# Nanobody variants against a cupin domain-containing protein

Target, a cupin domain-containing protein: MMLAQFWIRKGAKVAMHRHHNEQISLVLSGAMKFVLENGSEHLVREGGVFVIPSNVVHAAEAVEDSVVVDVFSPPRDDWLRGDDAYLRRS

Starting nanobody (numbered sequentially, like the target): EVQLVESGGGQVETGGSLRLSCQASGSGFNNYDVAWFRQRPGKEREFVATIESDNGDTTYGSSVKGRFTISRDNAKSTVYLQMNSLKPEDTAVYYCYAFWGLPSSWGQGTQVTVSS

Predicted complex (target, then binder):
Amino acid sequence: MMLAQFWIRKGAKVAMHRHHNEQISLVLSGAMKFVLENGSEHLVREGGVFVIPSNVVHAAEAVEDSVVVDVFSPPRDDWLRGDDAYLRRS
Amino acid sequence: EVQLVESGGGQVETGGSLRLSCQASGSGFNNYDVAWFRQRPGKEREFVATIESDNGDTTYGSSVKGRFTISRDNAKSTVYLQMNSLKPEDTAVYYCYAFWGLPSSWGQGTQVTVSS
């Protein structure tokens, strides 16, 4: 199990993608919008929790400056190797 | 806000090809990721393909990978879906969808029918 905290500026995004890890996102402050593979949109505000099941295609956007904790099971092997460049794109 | 109009749907035989277009109007097209979704008869809407605004990276649903190609022409504010090797299972209403920013935008849909 892996836990990561992110400080995300308004307008930052992660494009449609999938991973084998189940993901739980906890919004500590601000607001995140998630778009799932069926096109449904989910706005998650401070104190909210959102679950992304394994291999479900999703995208995310910070609609406000946000602090988010993501939990992954299993751990992100790509991040353990340092293959996280897509998180640093602006 | 972006407004989207799909075109290029129609009837085609198994093994044939079609090219769908998603014409965008309004401001900010170059900032939008655009995706194609489809709804097959009696099924929930499902993801087909997406193309990113900033680097042009593409992602495909497993059922269409290798057969469909998404592309964009920012000068024409248009996203294309080239559909090759079509199967009866590809029969659906195809929707384009622009996201990032509030509100997001959907097209009205275009019917694709693949006959055996």

All structures and changes in binding described here were computed, not measured.

## Phe99→Leu and Ser104→Leu

Placing leucine at both 99 and 104 was predicted to destabilize the complex relative to the starting nanobody, which remained the template. In the binder's CDR3, Phe99 had rested against target Met16, and Ser104 had hydrogen-bonded to target Glu41. Leucine's side chain cannot make that bond, but the variant had no reliable placement from which to judge either replacement.

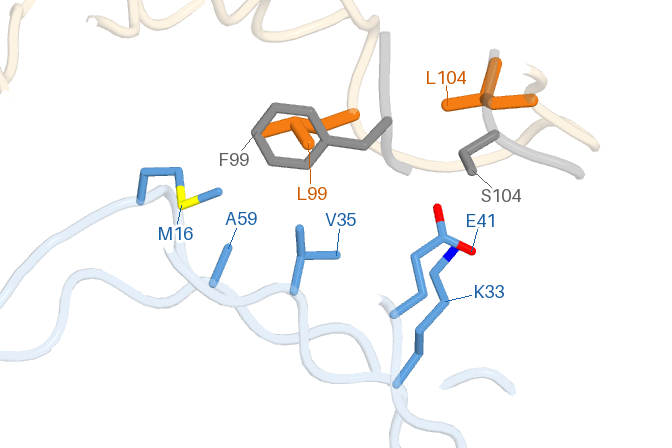
Phe99→Leu and Ser104→Leu near target Met16 and Glu41, with old side chains gray, new ones orange and target residues blue. These views use one predicted model apiece and draw its polar contacts as dashes; the text goes by what most predictions agree on, which may be fewer bonds.

## Trp100→Phe and Leu102→Gly

Trp100→Phe with Leu102→Gly, both in CDR3, was predicted to stabilize the complex greatly and became the template. Phe100 kept tryptophan's contacts with target Lys13, Ala59, Ala60 and Glu61, exchanging Val14 for Lys33 and Val35. Gly102 gave up leucine's contact with target Lys33.

Elsewhere, binder Thr59 reached target Met16, while binder Gly101 lost its backbone hydrogen bond to target Glu61. Less bulk may have let the loop sit better, though neither replacement was tested alone.

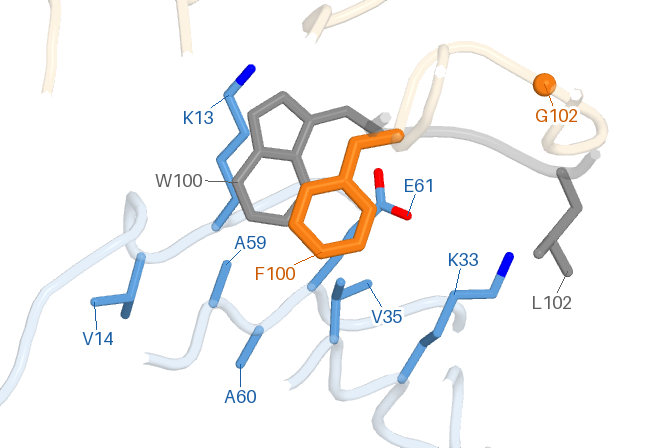
Trp100→Phe and Leu102→Gly beside target Lys13, Lys33, Val35 and Glu61.

## Glu52→Gln, Phe100→Leu and Ser104→Tyr

Combining Glu52→Gln, Phe100→Leu and Ser104→Tyr was predicted to stabilize the complex further, and all three entered the template. In CDR2, Gln52 kept the contact with target Ala15 and added a hydrogen bond to target Arg88. Leu100 stayed against target Lys13 and Ala59 through Glu61, with a backbone hydrogen bond to Lys13, but let go of Lys33 and Val35.

Tyr104 covered those two residues and target Glu41, trading serine's hydrogen bond to Glu41 for one to target Glu61. Binder Gly101 also regained its bond to Glu61. Leucine and tyrosine may have shared this surface well, since the tyrosine ring can cover nonpolar atoms while its hydroxyl reaches a carboxylate.

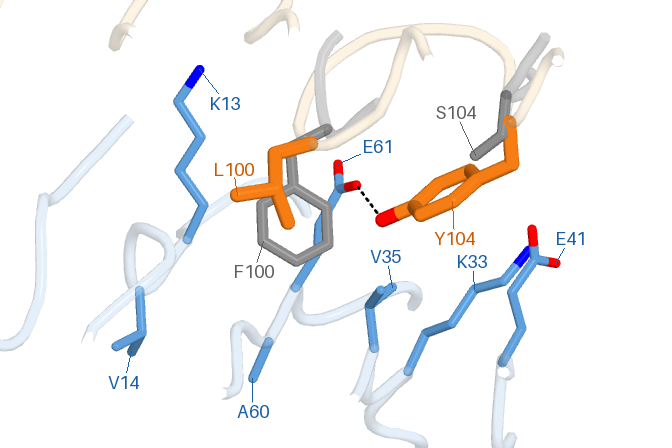
Phe100→Leu and Ser104→Tyr near target Lys33, Val35, Glu41 and Glu61, with the old binder laid onto the new pose.

## Ser53→Lys and Asn55→Arg

The CDR2 pair Ser53→Lys and Asn55→Arg was predicted to destabilize the complex severely and was discarded. Ser53 had hydrogen-bonded to target Lys13, whereas Asn55 had no lasting contact. The variant could not be placed with confidence, but repulsion is plausible, since it brought positive charges toward target Lys13, Arg88 and Arg89.

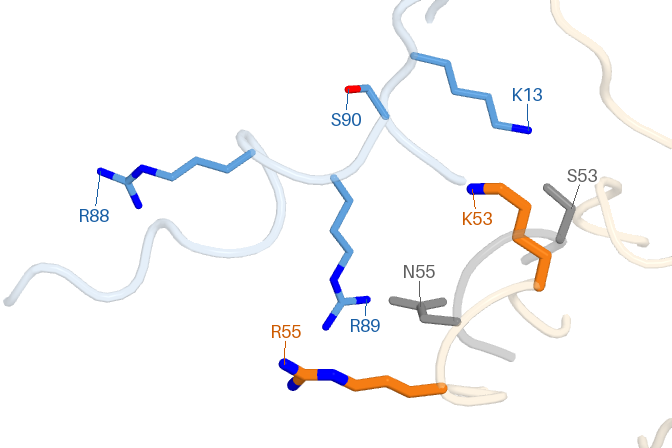
Ser53→Lys and Asn55→Arg with target Lys13, Arg88 and Arg89.

## Tyr97→Ala and Tyr104→Asn

Replacing two CDR3 tyrosines, Tyr97→Ala and Tyr104→Asn, was predicted to destabilize the complex sharply, so the template stood. Ala97 lost tyrosine's contact with target Val35 and its hydrogen bond to target Glu41. Asn104 hydrogen-bonded to target Lys33 and Glu41 but no longer reached Val35 or Glu61. Binder Asp33 and Asp54 gained salt bridges to target Arg89, which apparently could not compensate for losing both rings.

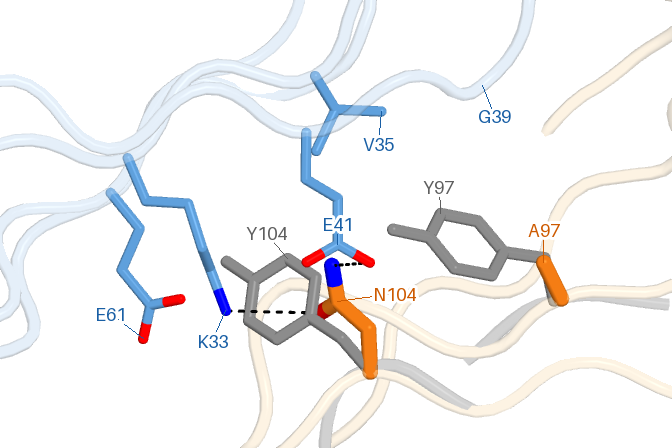
Tyr97→Ala and Tyr104→Asn beside target Lys33, Val35 and Glu41.

## Thr50→Arg, Asp54→Gly and Leu100→Gln

Together, Thr50→Arg, Asp54→Gly and Leu100→Gln were predicted to destabilize the complex greatly and were not kept. In CDR2, Thr50 had touched target Met16, and Asp54 had formed a salt bridge with target Arg88. No dependable pose emerged. Removing that acid, crowding Met16 or making position 100 polar could each have contributed.

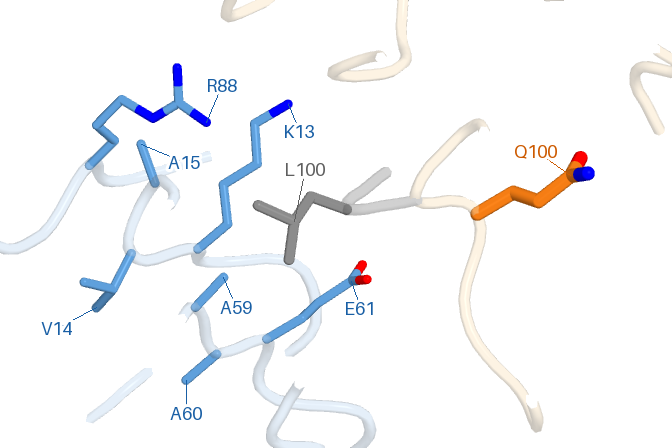
Leu100→Gln near target Lys13, Ala59 and Glu61, with the variant laid onto the template's pose.

## Thr50→Ser, Asp54→Pro and Phe99→Trp

The variant carrying Thr50→Ser, Asp54→Pro and Phe99→Trp was dropped, being predicted to destabilize the complex heavily. Its position on the target was uncertain. Proline removed the acid that had paired with target Arg88, and tryptophan may have been too large where Phe99 had met target Met16 and Val35.

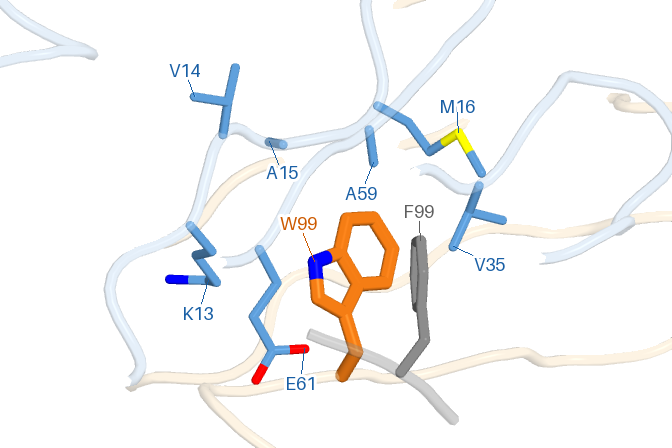
Phe99→Trp with target Met16 and Val35.

## Thr50→Ser and Asp54→Glu

Pairing Thr50→Ser with Asp54→Glu was predicted to stabilize the complex, and this variant became the template. Ser50 still touched target Met16. Glu54 exchanged aspartate's salt bridge to target Arg88 for bridges to Lys13 and Arg89, perhaps through its longer reach. Target Arg89 also gained a salt bridge from binder Asp33 and a hydrogen bond from binder Gln52.

Serine's presence here suggests that the preceding variant suffered from Pro54, Trp99 or both.

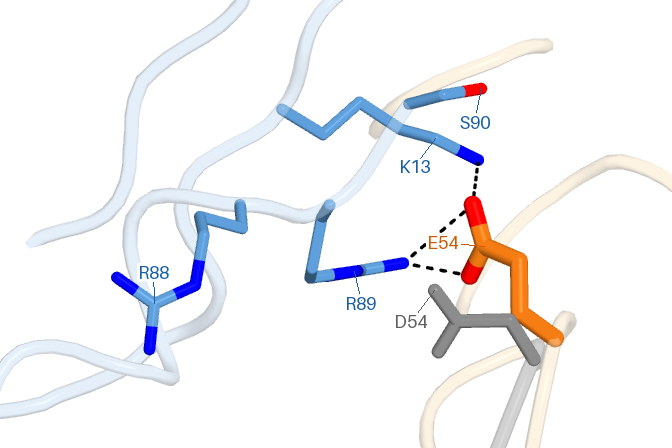
Asp54→Glu among target Lys13, Arg88 and Arg89.

## Ser50→Asn, Thr59→Val and Tyr97→Thr

Ser50→Asn, Thr59→Val and Tyr97→Thr were jointly predicted to destabilize the complex markedly, leaving the template unchanged. Ser50 and Thr59 of CDR2 had both touched target Met16, with Thr59 hydrogen-bonding to its backbone. The pose was unresolved, but valine lacks threonine's hydroxyl, and Thr97 was probably too short to reach target Glu41.

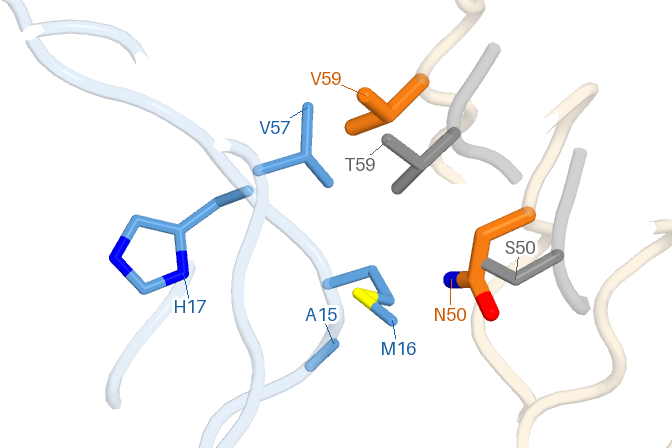
Ser50→Asn and Thr59→Val around target Ala15, Met16 and His17.

## Asp33→Ala and Ser50→Tyr

With Asp33→Ala and Ser50→Tyr, the prediction was a greatly destabilized complex, and neither was retained. Alanine removed the CDR1 charge that had paired with target Arg89, while tyrosine may have crowded target Met16. Without a trustworthy pose, both explanations remained tentative.

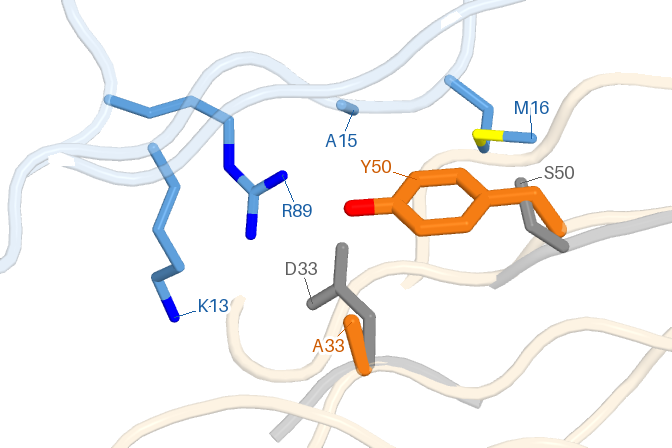
Asp33→Ala and Ser50→Tyr near target Met16 and Arg89, with the variant laid onto the template's pose.

## Asn31→Gln and Tyr104→Asn

Asn31→Gln alongside Tyr104→Asn was predicted to destabilize the complex strongly and was set aside, with no clear binding arrangement. Asn31 in CDR1 had bonded to target Lys13 through its backbone, which glutamine could also do. Losing the Tyr104 ring over target Lys33 and Val35 therefore seemed the likelier cost.

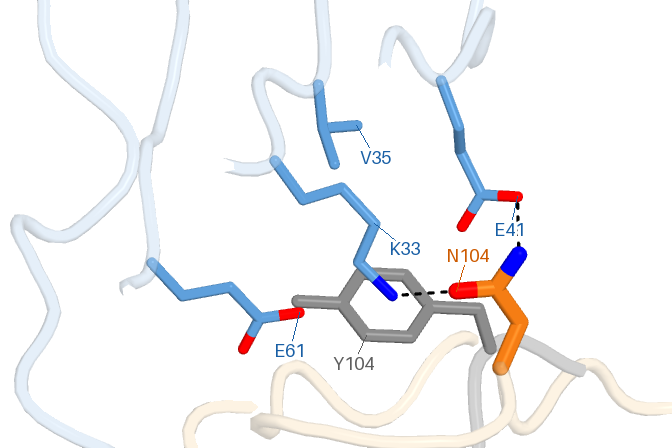
Tyr104→Asn with target Lys33, Val35, Glu41 and Glu61.

## Asp33→Pro and Thr59→Asp

Introducing Asp33→Pro and Thr59→Asp was predicted to destabilize the complex substantially, so the template was kept. The variant found no convincing placement. Proline could not replace Asp33's salt bridge to target Arg89, and aspartate may have been a poor substitute for threonine against the nonpolar side chain of target Met16.

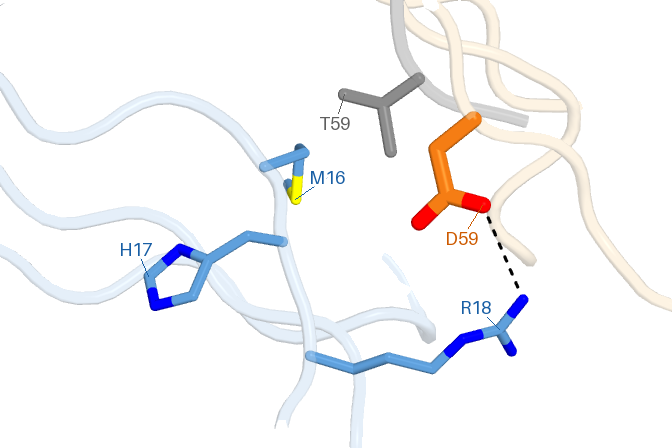
Thr59→Asp near target Met16, His17 and Arg18.

## Ser50→Thr, Gly101→Ala and Tyr104→Gln

The set Ser50→Thr, Gly101→Ala and Tyr104→Gln was predicted to destabilize the complex severely and was not adopted. Its pose was unreliable. Earlier templates had accommodated Thr50, which points toward CDR3. Alanine may have disturbed the backbone that bonded to target Glu61, and glutamine lacked tyrosine's broad face for target Val35.

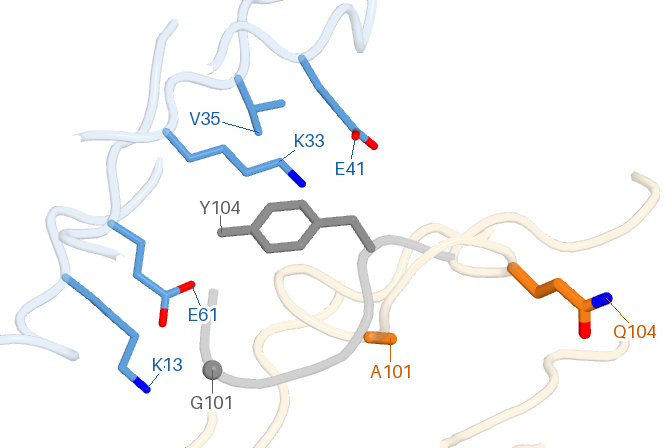
Gly101→Ala and Tyr104→Gln near target Lys33, Val35 and Glu61, with the variant laid onto the template's pose.

## Ser50→Pro, Phe99→Tyr and Leu100→Tyr

Ser50→Pro, Phe99→Tyr and Leu100→Tyr were predicted to leave the complex greatly destabilized and went no further. Ser50 and Phe99 had touched target Met16, and Leu100 had lain against target Ala59 and Ala60. Bulk alone was a weak explanation, since position 100 had previously held tryptophan. With no firm pose, the cause stayed unclear.

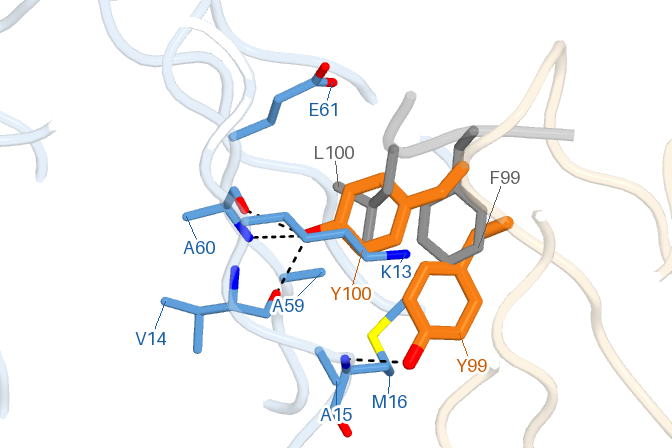
Phe99→Tyr and Leu100→Tyr beside target Met16, Ala59 and Ala60.

## Phe99→Pro and Tyr104→Arg

Phe99→Pro combined with Tyr104→Arg was predicted to destabilize the complex sharply, and the template stayed. Pro99 preserved the contacts with target Met16 and Val35. Arg104 lost tyrosine's interactions and sat close to target Lys33, where the like charges probably repelled. Binder Asp33 and Gln52 also lost hold of target Arg89, although binder Tyr60 gained a backbone hydrogen bond to target Arg18.

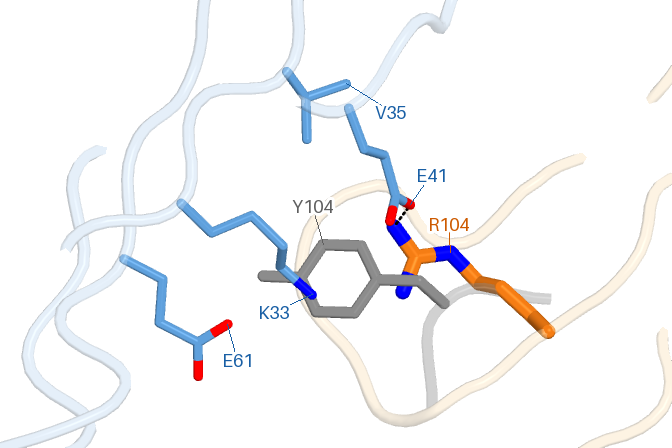
Tyr104→Arg with target Lys33, Val35, Glu41 and Glu61.

## Phe99→Gln and Leu100→Arg

Making both Phe99→Gln and Leu100→Arg was predicted to destabilize the complex greatly, and the pair was discarded. No well-defined pose resulted. Two hydrophobic side chains had become polar, plausibly weakening contact with target Met16, Val35 and Ala59 while adding positive charge near target Lys13.

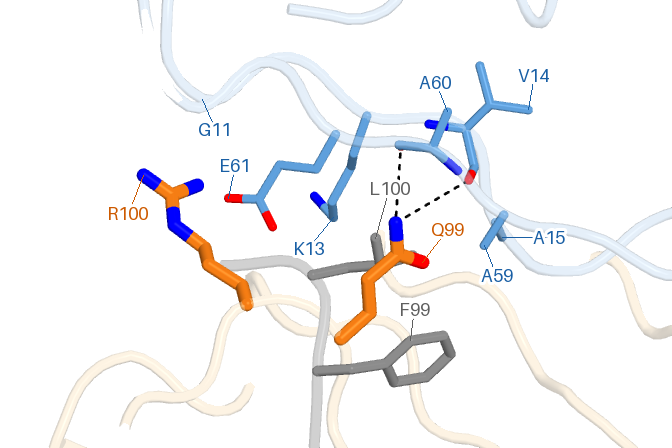
Phe99→Gln and Leu100→Arg near target Lys13, Ala59 and Glu61.

## Ser50→Arg and Ser53→Thr

Ser50→Arg with Ser53→Thr was also predicted to destabilize the complex heavily and was not carried forward. Threonine retained a hydroxyl that might still bond to target Lys13, so the large, charged arginine beside target Met16 was the stronger suspect. The uncertain pose could not confirm this.

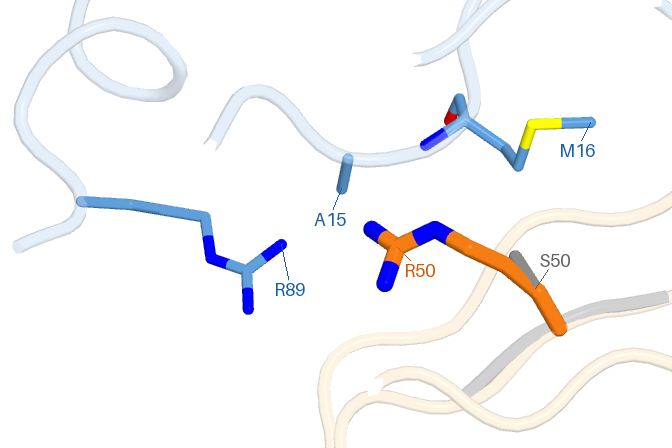
Ser50→Arg near target Ala15, Met16 and Arg89, with the variant laid onto the template's pose.

## Overall design and target preferences

The best design carried Thr50→Ser, Glu52→Gln, Asp54→Glu, Trp100→Leu, Leu102→Gly and Ser104→Tyr. It had a confidently modelled interface and was predicted to stabilize the complex greatly relative to the start.

Final nanobody: EVQLVESGGGQVETGGSLRLSCQASGSGFNNYDVAWFRQRPGKEREFVASIQSENGDTTYGSSVKGRFTISRDNAKSTVYLQMNSLKPEDTAVYYCYAFLGGPYSWGQGTQVTVSS

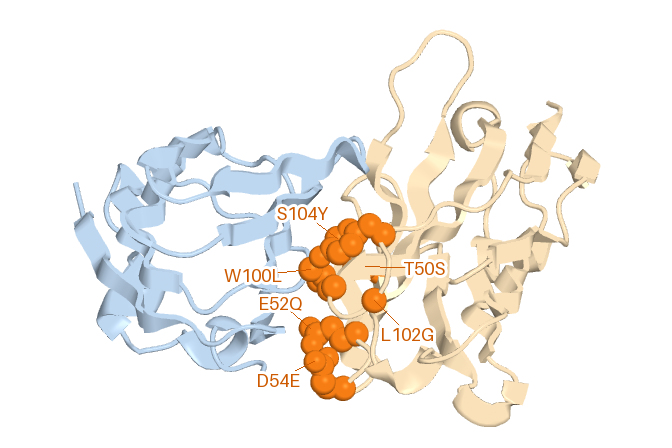
The whole final complex, with the target pale blue, the binder pale orange and side chains that differ from the start as orange spheres.

In CDR3, the predictions favored hydrophobic Phe99 and Leu100 against target Met16, Val35, Ala59 and Ala60, followed by glycines at 101 and 102. They also favored tyrosines at 97 and 104, covering target Val35 and hydrogen-bonding to target Glu41 and Glu61, respectively.

Toward target Lys13 and Arg89, they favored acidic Asp33 and Glu54 with polar Gln52 and Ser53. Beside target Met16, they favored small hydroxyl-bearing residues, Ser50 and Thr59. Framework Phe37, Glu44, Arg45, Phe47 and Trp106 together contacted the target's Glu37 to Gly39 stretch but were never varied.

The predictions argued against positive charge near target Lys13, Lys33 or Arg89, bulk at binder position 50, polar side chains at 100, and loss of the two acids or the two tyrosines. Because every variant combined replacements, these preferences remain inferences.